Nanobody recognition of a helix and loop surface on thioredoxin

A binder for this site on thioredoxin, a small redox protein here taken from Eubacteriales, had to accommodate mixed chemistry. Nonpolar side chains lay among serines, glutamates and loop backbone, so covering the hydrophobic patches risked burying polar groups without partners.

The target sequence was: MAERIHAGDFDSKVLADGTFALVDFYSDSCVPCKRMSPVLAELEESYAGKLYVGKVNIAYEPELVEKYEVSSAPTLVFFKDGKEIQRLTGVQKKADLEKFISENV

The starting nanobody, of 122 residues, was: QVQLQESGGGLVQAGGSLRLSCAASGRTSNILFMGWFRQAPGKEREFVAAVIFPADSTYNADSVKGRFTISRDNAKNTVSLQMNSLKPEDTAVYYCAALALLSTADGFKLYWGQGTQVTVSS

Backbone model:
Amino acid sequence: MAERIHAGDFDSKVLADGTFALVDFYSDSCVPCKRMSPVLAELEESYAGKLYVGKVNIAYEPELVEKYEVSSAPTLVFFKDGKEIQRLTGVQKKADLEKFISENV
Amino acid sequence: QVQLQESGGGLVQAGGSLRLSCAASGRTSNILFMGWFRQAPGKEREFVAAVIFPADSTYNADSVKGRFTISRDNAKNTVSLQMNSLKPEDTAVYYCAALALLSTADGFKLYWGQGTQVTVSS
């Protein structure tokens, strides 16, 4: 299950050099966001050791919402070596996410 | 849509106090948080403090912990920032912000006030 990230540990878990991360920005009131949970769990299992998978509850993270200009949920953001490299809004299929992952592992 | 109106800024000497207030109007029923950011000249905007709805949990930036207290007023669409032990480094334009859901969908928007100037003289 994807780890919940807070503003205080975001830099160390997501932005560290040598890290490839997928972050799901969600809210508890977002019905489509629930469809991402099983997809993220599968990706976390399939890419253990190669991809960090985490989630951010936007209702509880005003710093991160402002910093990353997140304007909808779900918003899925890939980070590599401390930089955002791709952003996808709305529910995503596992296969589409795997295309981006395979290009970066 | 949400409109935000700040009040309470001004000039104060170091060590003094100010209380900022922010009132939300418009479509306020789906606000997820309200809070404050600030921007000093030539610097990036930074987070100050927020109240998370509906439980009214609060968060403060480390730089203001112990000095600033954010609270939600009984009207529930107003937050206040009590700023004590002010330092010259606190000089900035303070912006109220509110994150609100757009309708019932998965969209949301961060709304901003016009800003209120706080100046702390040494």

Numbering runs sequentially along each chain and follows no antibody convention. Nothing was measured experimentally: all structures and binding effects were computed predictions.

In the starting model, the binder's CDR1 and CDR2 met the target's Ala59, Tyr60 and Pro62, while CDR3 reached Pro32, Ile58 and the loop from Val70 to Ala73. The framework lay against the target's Pro62, Glu63 and Glu66. In each round, a script made replacements in the best design so far, the incumbent, and the variant was compared with it.

(1) F33K, in CDR1, was predicted to bind far worse. The binder's Phe33 had packed on the target's Ala59 and Pro62, whereas the lysine variant could not be placed reliably. A charged, flexible chain was probably a poor substitute for a ring on this nonpolar patch.

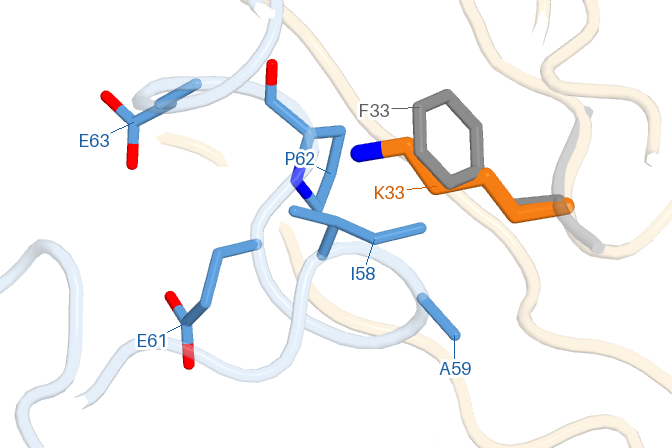
F33K laid onto the earlier design's pose near target Ala59 and Pro62, with the old side chain gray, the new one orange and target residues blue. Only one of the repeated predictions is pictured each time, with dashes for its possible hydrogen bonds; some don't hold up in repeat predictions, and the text doesn't count them.

(2) L32Y, also in CDR1, left predicted affinity essentially unchanged, and the incumbent stayed. Leucine had packed only on the target's Ala59; tyrosine also reached Ser27 and Ile58 and hydrogen-bonded to Ser29. Losses elsewhere may have offset these gains: the binder's Phe33 left Ala59, and its Phe108 lost a backbone hydrogen bond with the target's Ser71.

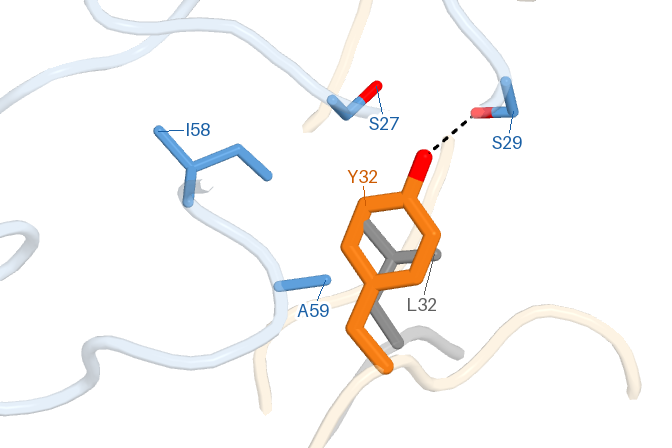
L32Y beside target Ser27, Ser29, Ile58 and Ala59.

(3) With I52L/L99I, predicted affinity decreased. In CDR2, residue 52 kept the target's Tyr60 but lost Ala59, while in CDR3 residue 99 moved from Ile58 to Pro62. The binder's Leu32, Phe37 and Ala50 also lost packing. Both replacements merely shifted a branch point, suggesting that shape mattered as well as hydrophobicity.

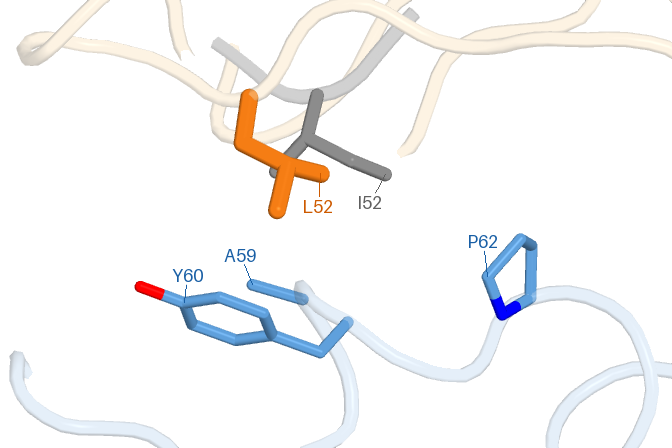
I52L near target Ala59, Tyr60 and Pro62.

(4) L32I/F33I/L110N was expected to be a much weaker binder. The original CDR1 pair had covered the target's Ala59 and Pro62, and Leu110 in CDR3 had rested on Glu66. No dependable pose emerged, so the loss of the ring could not be separated from the other changes.

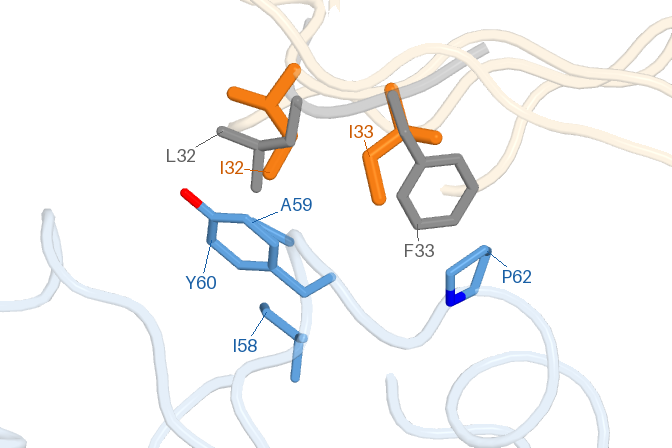
F33I and L32I near target Ile58, Ala59, Tyr60 and Pro62.

(5) F108T was predicted to destabilize the complex severely. The binder's Phe108, in CDR3, had packed on the target's Ile58 and Val70 through Ala73, with a backbone hydrogen bond to Ser71. Threonine left the binding geometry uncertain, presumably because it was too small to cover that surface.

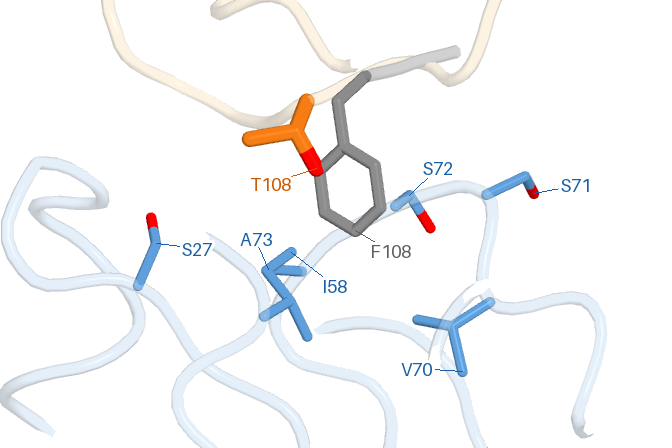
F108T beside target Ile58 and Val70 through Ala73.

(6) For L101V/L110S, both in CDR3, predicted affinity fell sharply. The binder's Leu101 had only grazed the target's Ser29, whereas Leu110 had packed on Glu66. The variant had no credible pose. Removing the leucine that covered Glu66 seemed the likelier cause, although it was not tested alone.

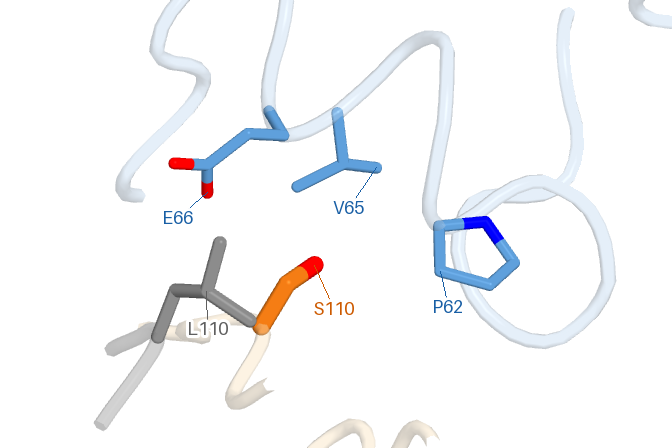
L110S near target Pro62, Val65 and Glu66.

(7) A55D, in CDR2, was predicted to bind far better and became the incumbent. Alanine had made no persistent contact, while aspartate packed on the target's Tyr60. A short polar group might suit the exposed edge of a tyrosine or steady the binder's loop, but the contact alone hardly explained so large a gain.

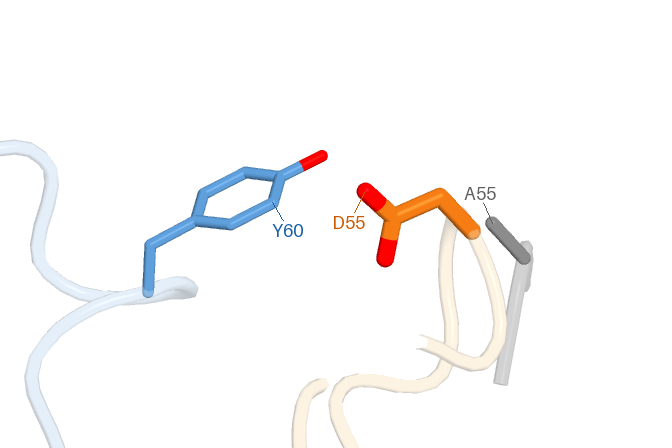
A55D beside target Tyr60.

(8) A50L/D106I was predicted to bind much worse than the new incumbent. Ala50 in CDR2 had sat against the target's Pro62, and Asp106 in CDR3 had shared a backbone hydrogen bond with Ala73. No reliable arrangement was found. Leucine may have crowded the proline, or the branched isoleucine may have disturbed CDR3.

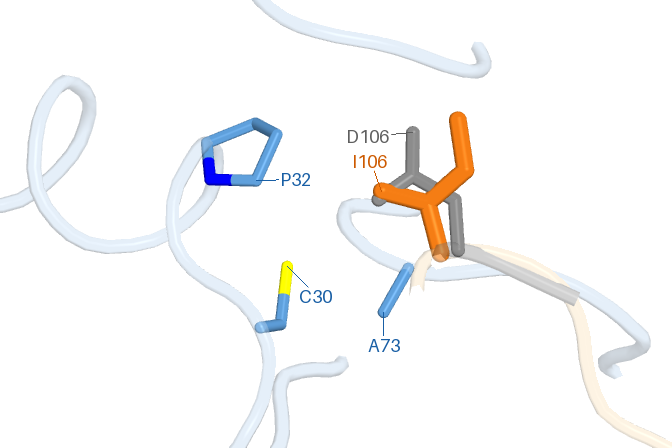
D106I near target Cys30, Pro32 and Ala73.

(9) D55V brought a large decrease in predicted affinity. Unlike aspartate, valine kept no steady hold on the target's Tyr60. Since alanine had also fared poorly, this position appeared to prefer a polar side chain to a small nonpolar one.

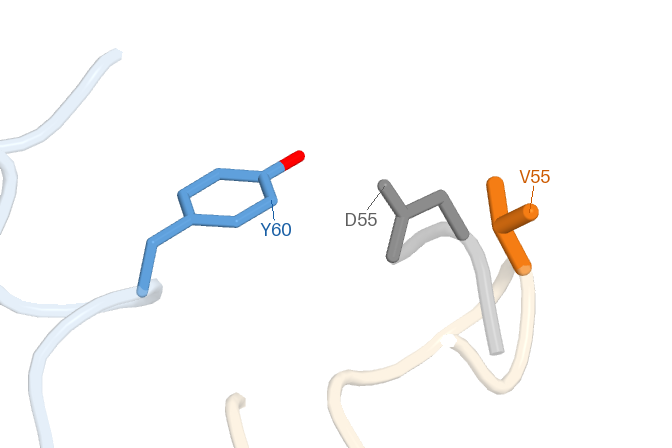
D55V near target Tyr60.

(10) F33L/L101N/F108Y was expected to be a far weaker binder. Leu33 retained the target's Ala59 and Pro62, and Asn101 still only brushed Ser29. Tyr108 kept the backbone bond to Ser71 and added hydrogen bonds to Ser27 and Ser29, but no longer packed on Val70 or Ser71. In CDR2, Ala50 and Asp55 lost their packing on Pro62 and Tyr60. The new hydrogen bonds did not rescue the combination, and no single replacement could be blamed.

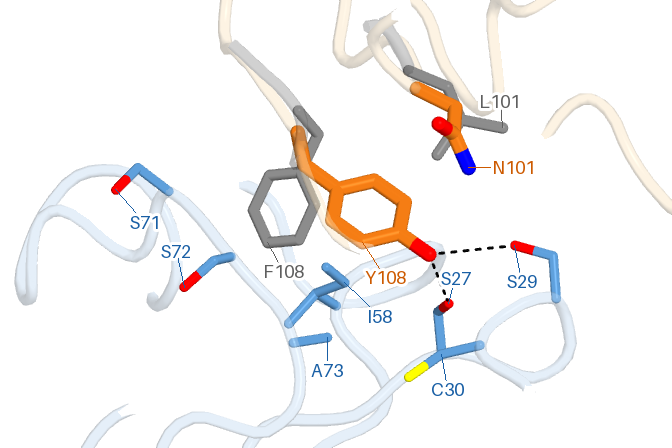
F108Y and L101N near target Ser27, Ser29, Ile58 and Ser71 through Ala73.

(11) Y59M/F108S/L110H was predicted to destabilize the complex greatly. The binder's Tyr59, in CDR2, had scarcely met the target's Tyr60, but Phe108 and Leu110 had covered the Ser71 loop and Glu66. The variant could not be positioned with confidence, consistent with the earlier cost of a small side chain at 108.

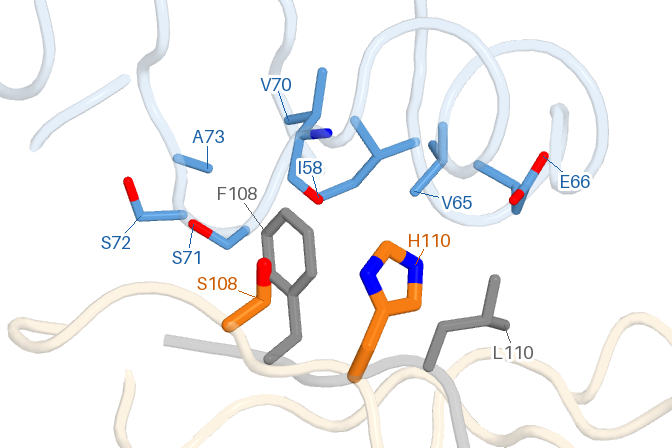
F108S and L110H near target Ile58, Glu66 and Val70 through Ala73.

(12) Predicted affinity dropped steeply with L99K. The binder's Leu99 had packed on the target's Ile58, and lysine yielded no trustworthy pose. Burying an ammonium group against a hydrocarbon side chain would cost it its hydration, which plausibly explained the loss.

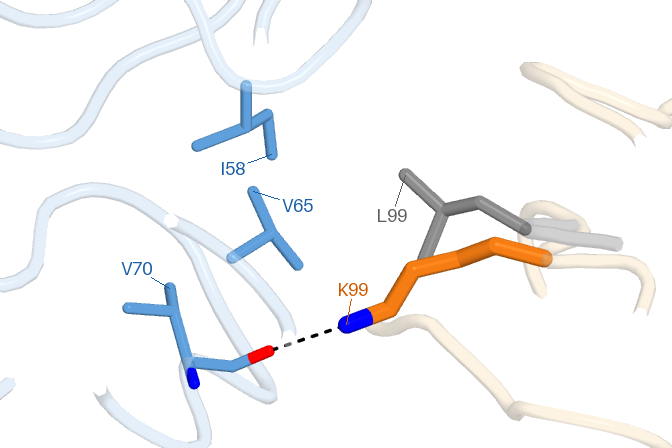
L99K near target Ile58, Val65 and Val70.

(13) L99F/D106N was predicted to bind better, and both replacements were carried forward. Phe99 kept the target's Ile58 and extended to Val65, which the binder's Phe33 now also reached. Asn106 lacked the earlier backbone bond to Ala73 and only grazed Ser72, while Phe108 lost Val70. Fuller coverage of the nonpolar patch was a plausible source of the gain, though neither replacement was isolated.

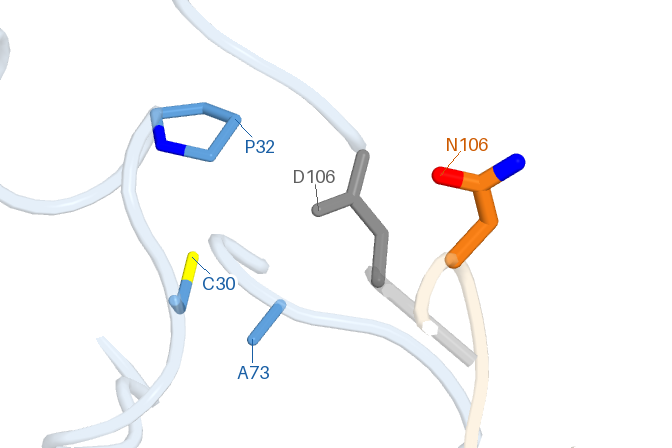
D106N near target Cys30, Pro32 and Ala73.

(14) F108R was expected to make a much weaker binder. Arginine preserved the packing and backbone bond at the target's Ser71 and hydrogen-bonded to Ser27, but gave up the ring's packing on Ser27, Ile58, Ser72 and Ala73. The binder's Phe33 also left Ala59. Length and polar bonding apparently could not replace an aromatic face.

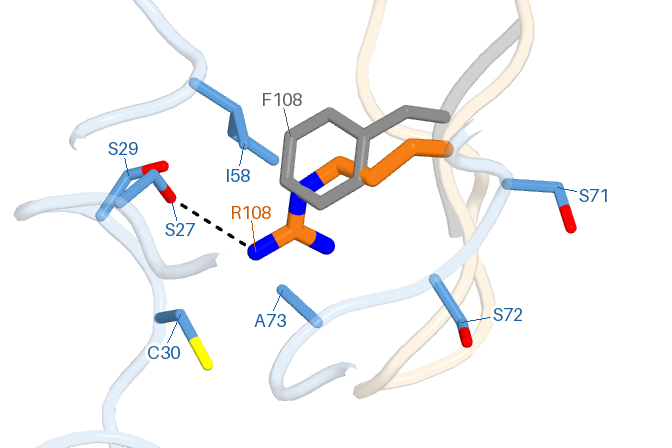
F108R beside target Ser27, Ile58 and Ser71 through Ala73.

(15) With P54I/G107R/F108Y, predicted affinity increased, and this variant became the incumbent. Ile54 in CDR2 packed on the target's Tyr60, which proline had only skimmed. Arg107, like glycine, made little contact with Ser71 and Ser72. Tyr108 hydrogen-bonded to Ser27 while preserving the backbone bond and the packing on Ile58 and Ser71 through Ala73, although the binder's Phe33 lost Ala59. Either new interaction could have helped; tyrosine had also appeared in the unfavorable combination of round 10.

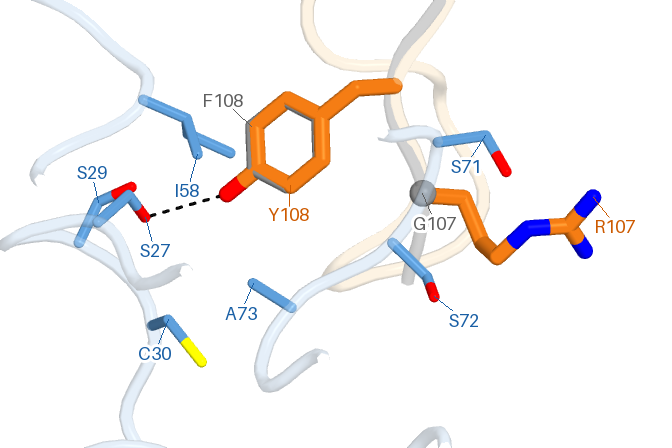
F108Y and G107R near target Ser27, Ile58 and Ser71 through Ala73.

(16) I54T/R107D/Y108T was predicted to bind worse. Thr54 still packed on the target's Tyr60, and Asp107 remained peripheral. Thr108 hydrogen-bonded to the backbone of Val70 and Ser71, but the ring's packing and the bond to Ser27 disappeared. That loss probably contributed, as in round 5, though here a pose survived.

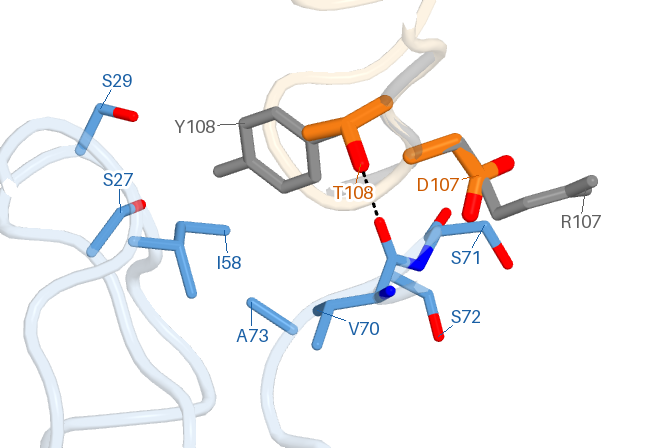
Y108T and R107D near target Ser27, Ile58 and Val70 through Ala73.

(17) D55N/R107K made no appreciable difference to predicted binding and was not retained. The binder's Asp55 by now only brushed the target's Tyr60, as did asparagine. Lys107 packed on Ser72, which arginine had merely grazed. Unless the effects cancelled, a negative charge at 55 was dispensable in this design.

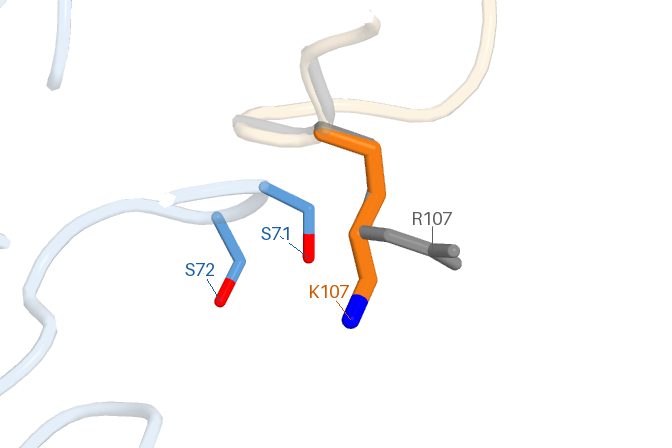
R107K beside target Ser71 and Ser72.

(18) F99V/L110T was predicted to destabilize the complex substantially. Valine lost the ring's contacts with the target's Ile58 and Val65, and threonine scarcely reached Glu66. The binder's Asn106 gained packing on Cys30 and Ala73, which evidently did not compensate. Both shorter side chains probably left target surface uncovered.

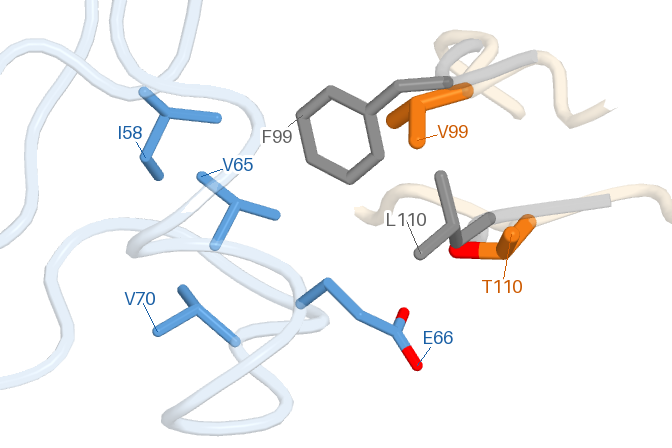
F99V and L110T near target Ile58, Val65, Glu66 and Val70.

The best design overall was that of round 15, carrying P54I/A55D/L99F/D106N/G107R/F108Y. It was predicted to bind far better than the starting nanobody, with a confidently modelled interface.

Its sequence was: QVQLQESGGGLVQAGGSLRLSCAASGRTSNILFMGWFRQAPGKEREFVAAVIFIDDSTYNADSVKGRFTISRDNAKNTVSLQMNSLKPEDTAVYYCAAFALLSTANRYKLYWGQGTQVTVSS

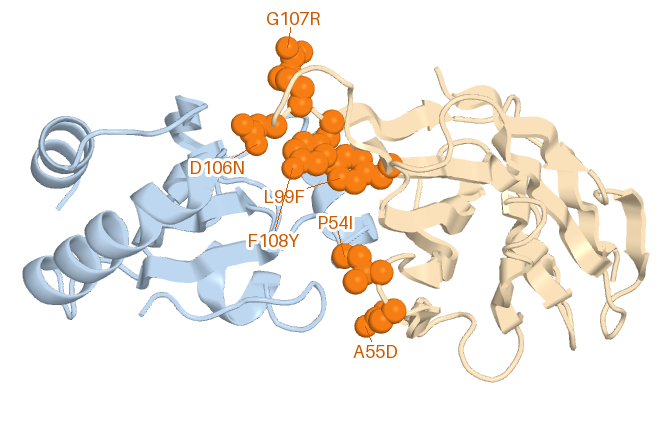
The whole final complex, with the target pale blue, the binder pale orange and the side chains that differ from the start as orange spheres.

The predictions favored a binder that covered the target's Ile58, Pro62 and Val65 with hydrophobic side chains, here Phe33 and Phe99. They also favored an aromatic ring at binder position 108, phenylalanine or tyrosine, packed on Ile58 and the Ser71 loop while its backbone bonded to Ser71. Near the target's Tyr60, the preferred binder had isoleucines at 52 and 54 and a short polar residue at 55.

The target's Glu66 remained paired with the binder's Arg45 and surrounded by Phe37, Leu110 and Trp112. Every variant replacing Leu110 had much lower predicted affinity, though each carried other changes. In the final model the binder's Asn106 packed on Pro32 and made the backbone bond to Ala73, while positions 32 and 107 seemed comparatively tolerant. The predictions argued against lysine at 33 or 99, alanine or valine at 55, small residues or arginine at 108, and, more generally, trading broad packing for additional hydrogen bonds.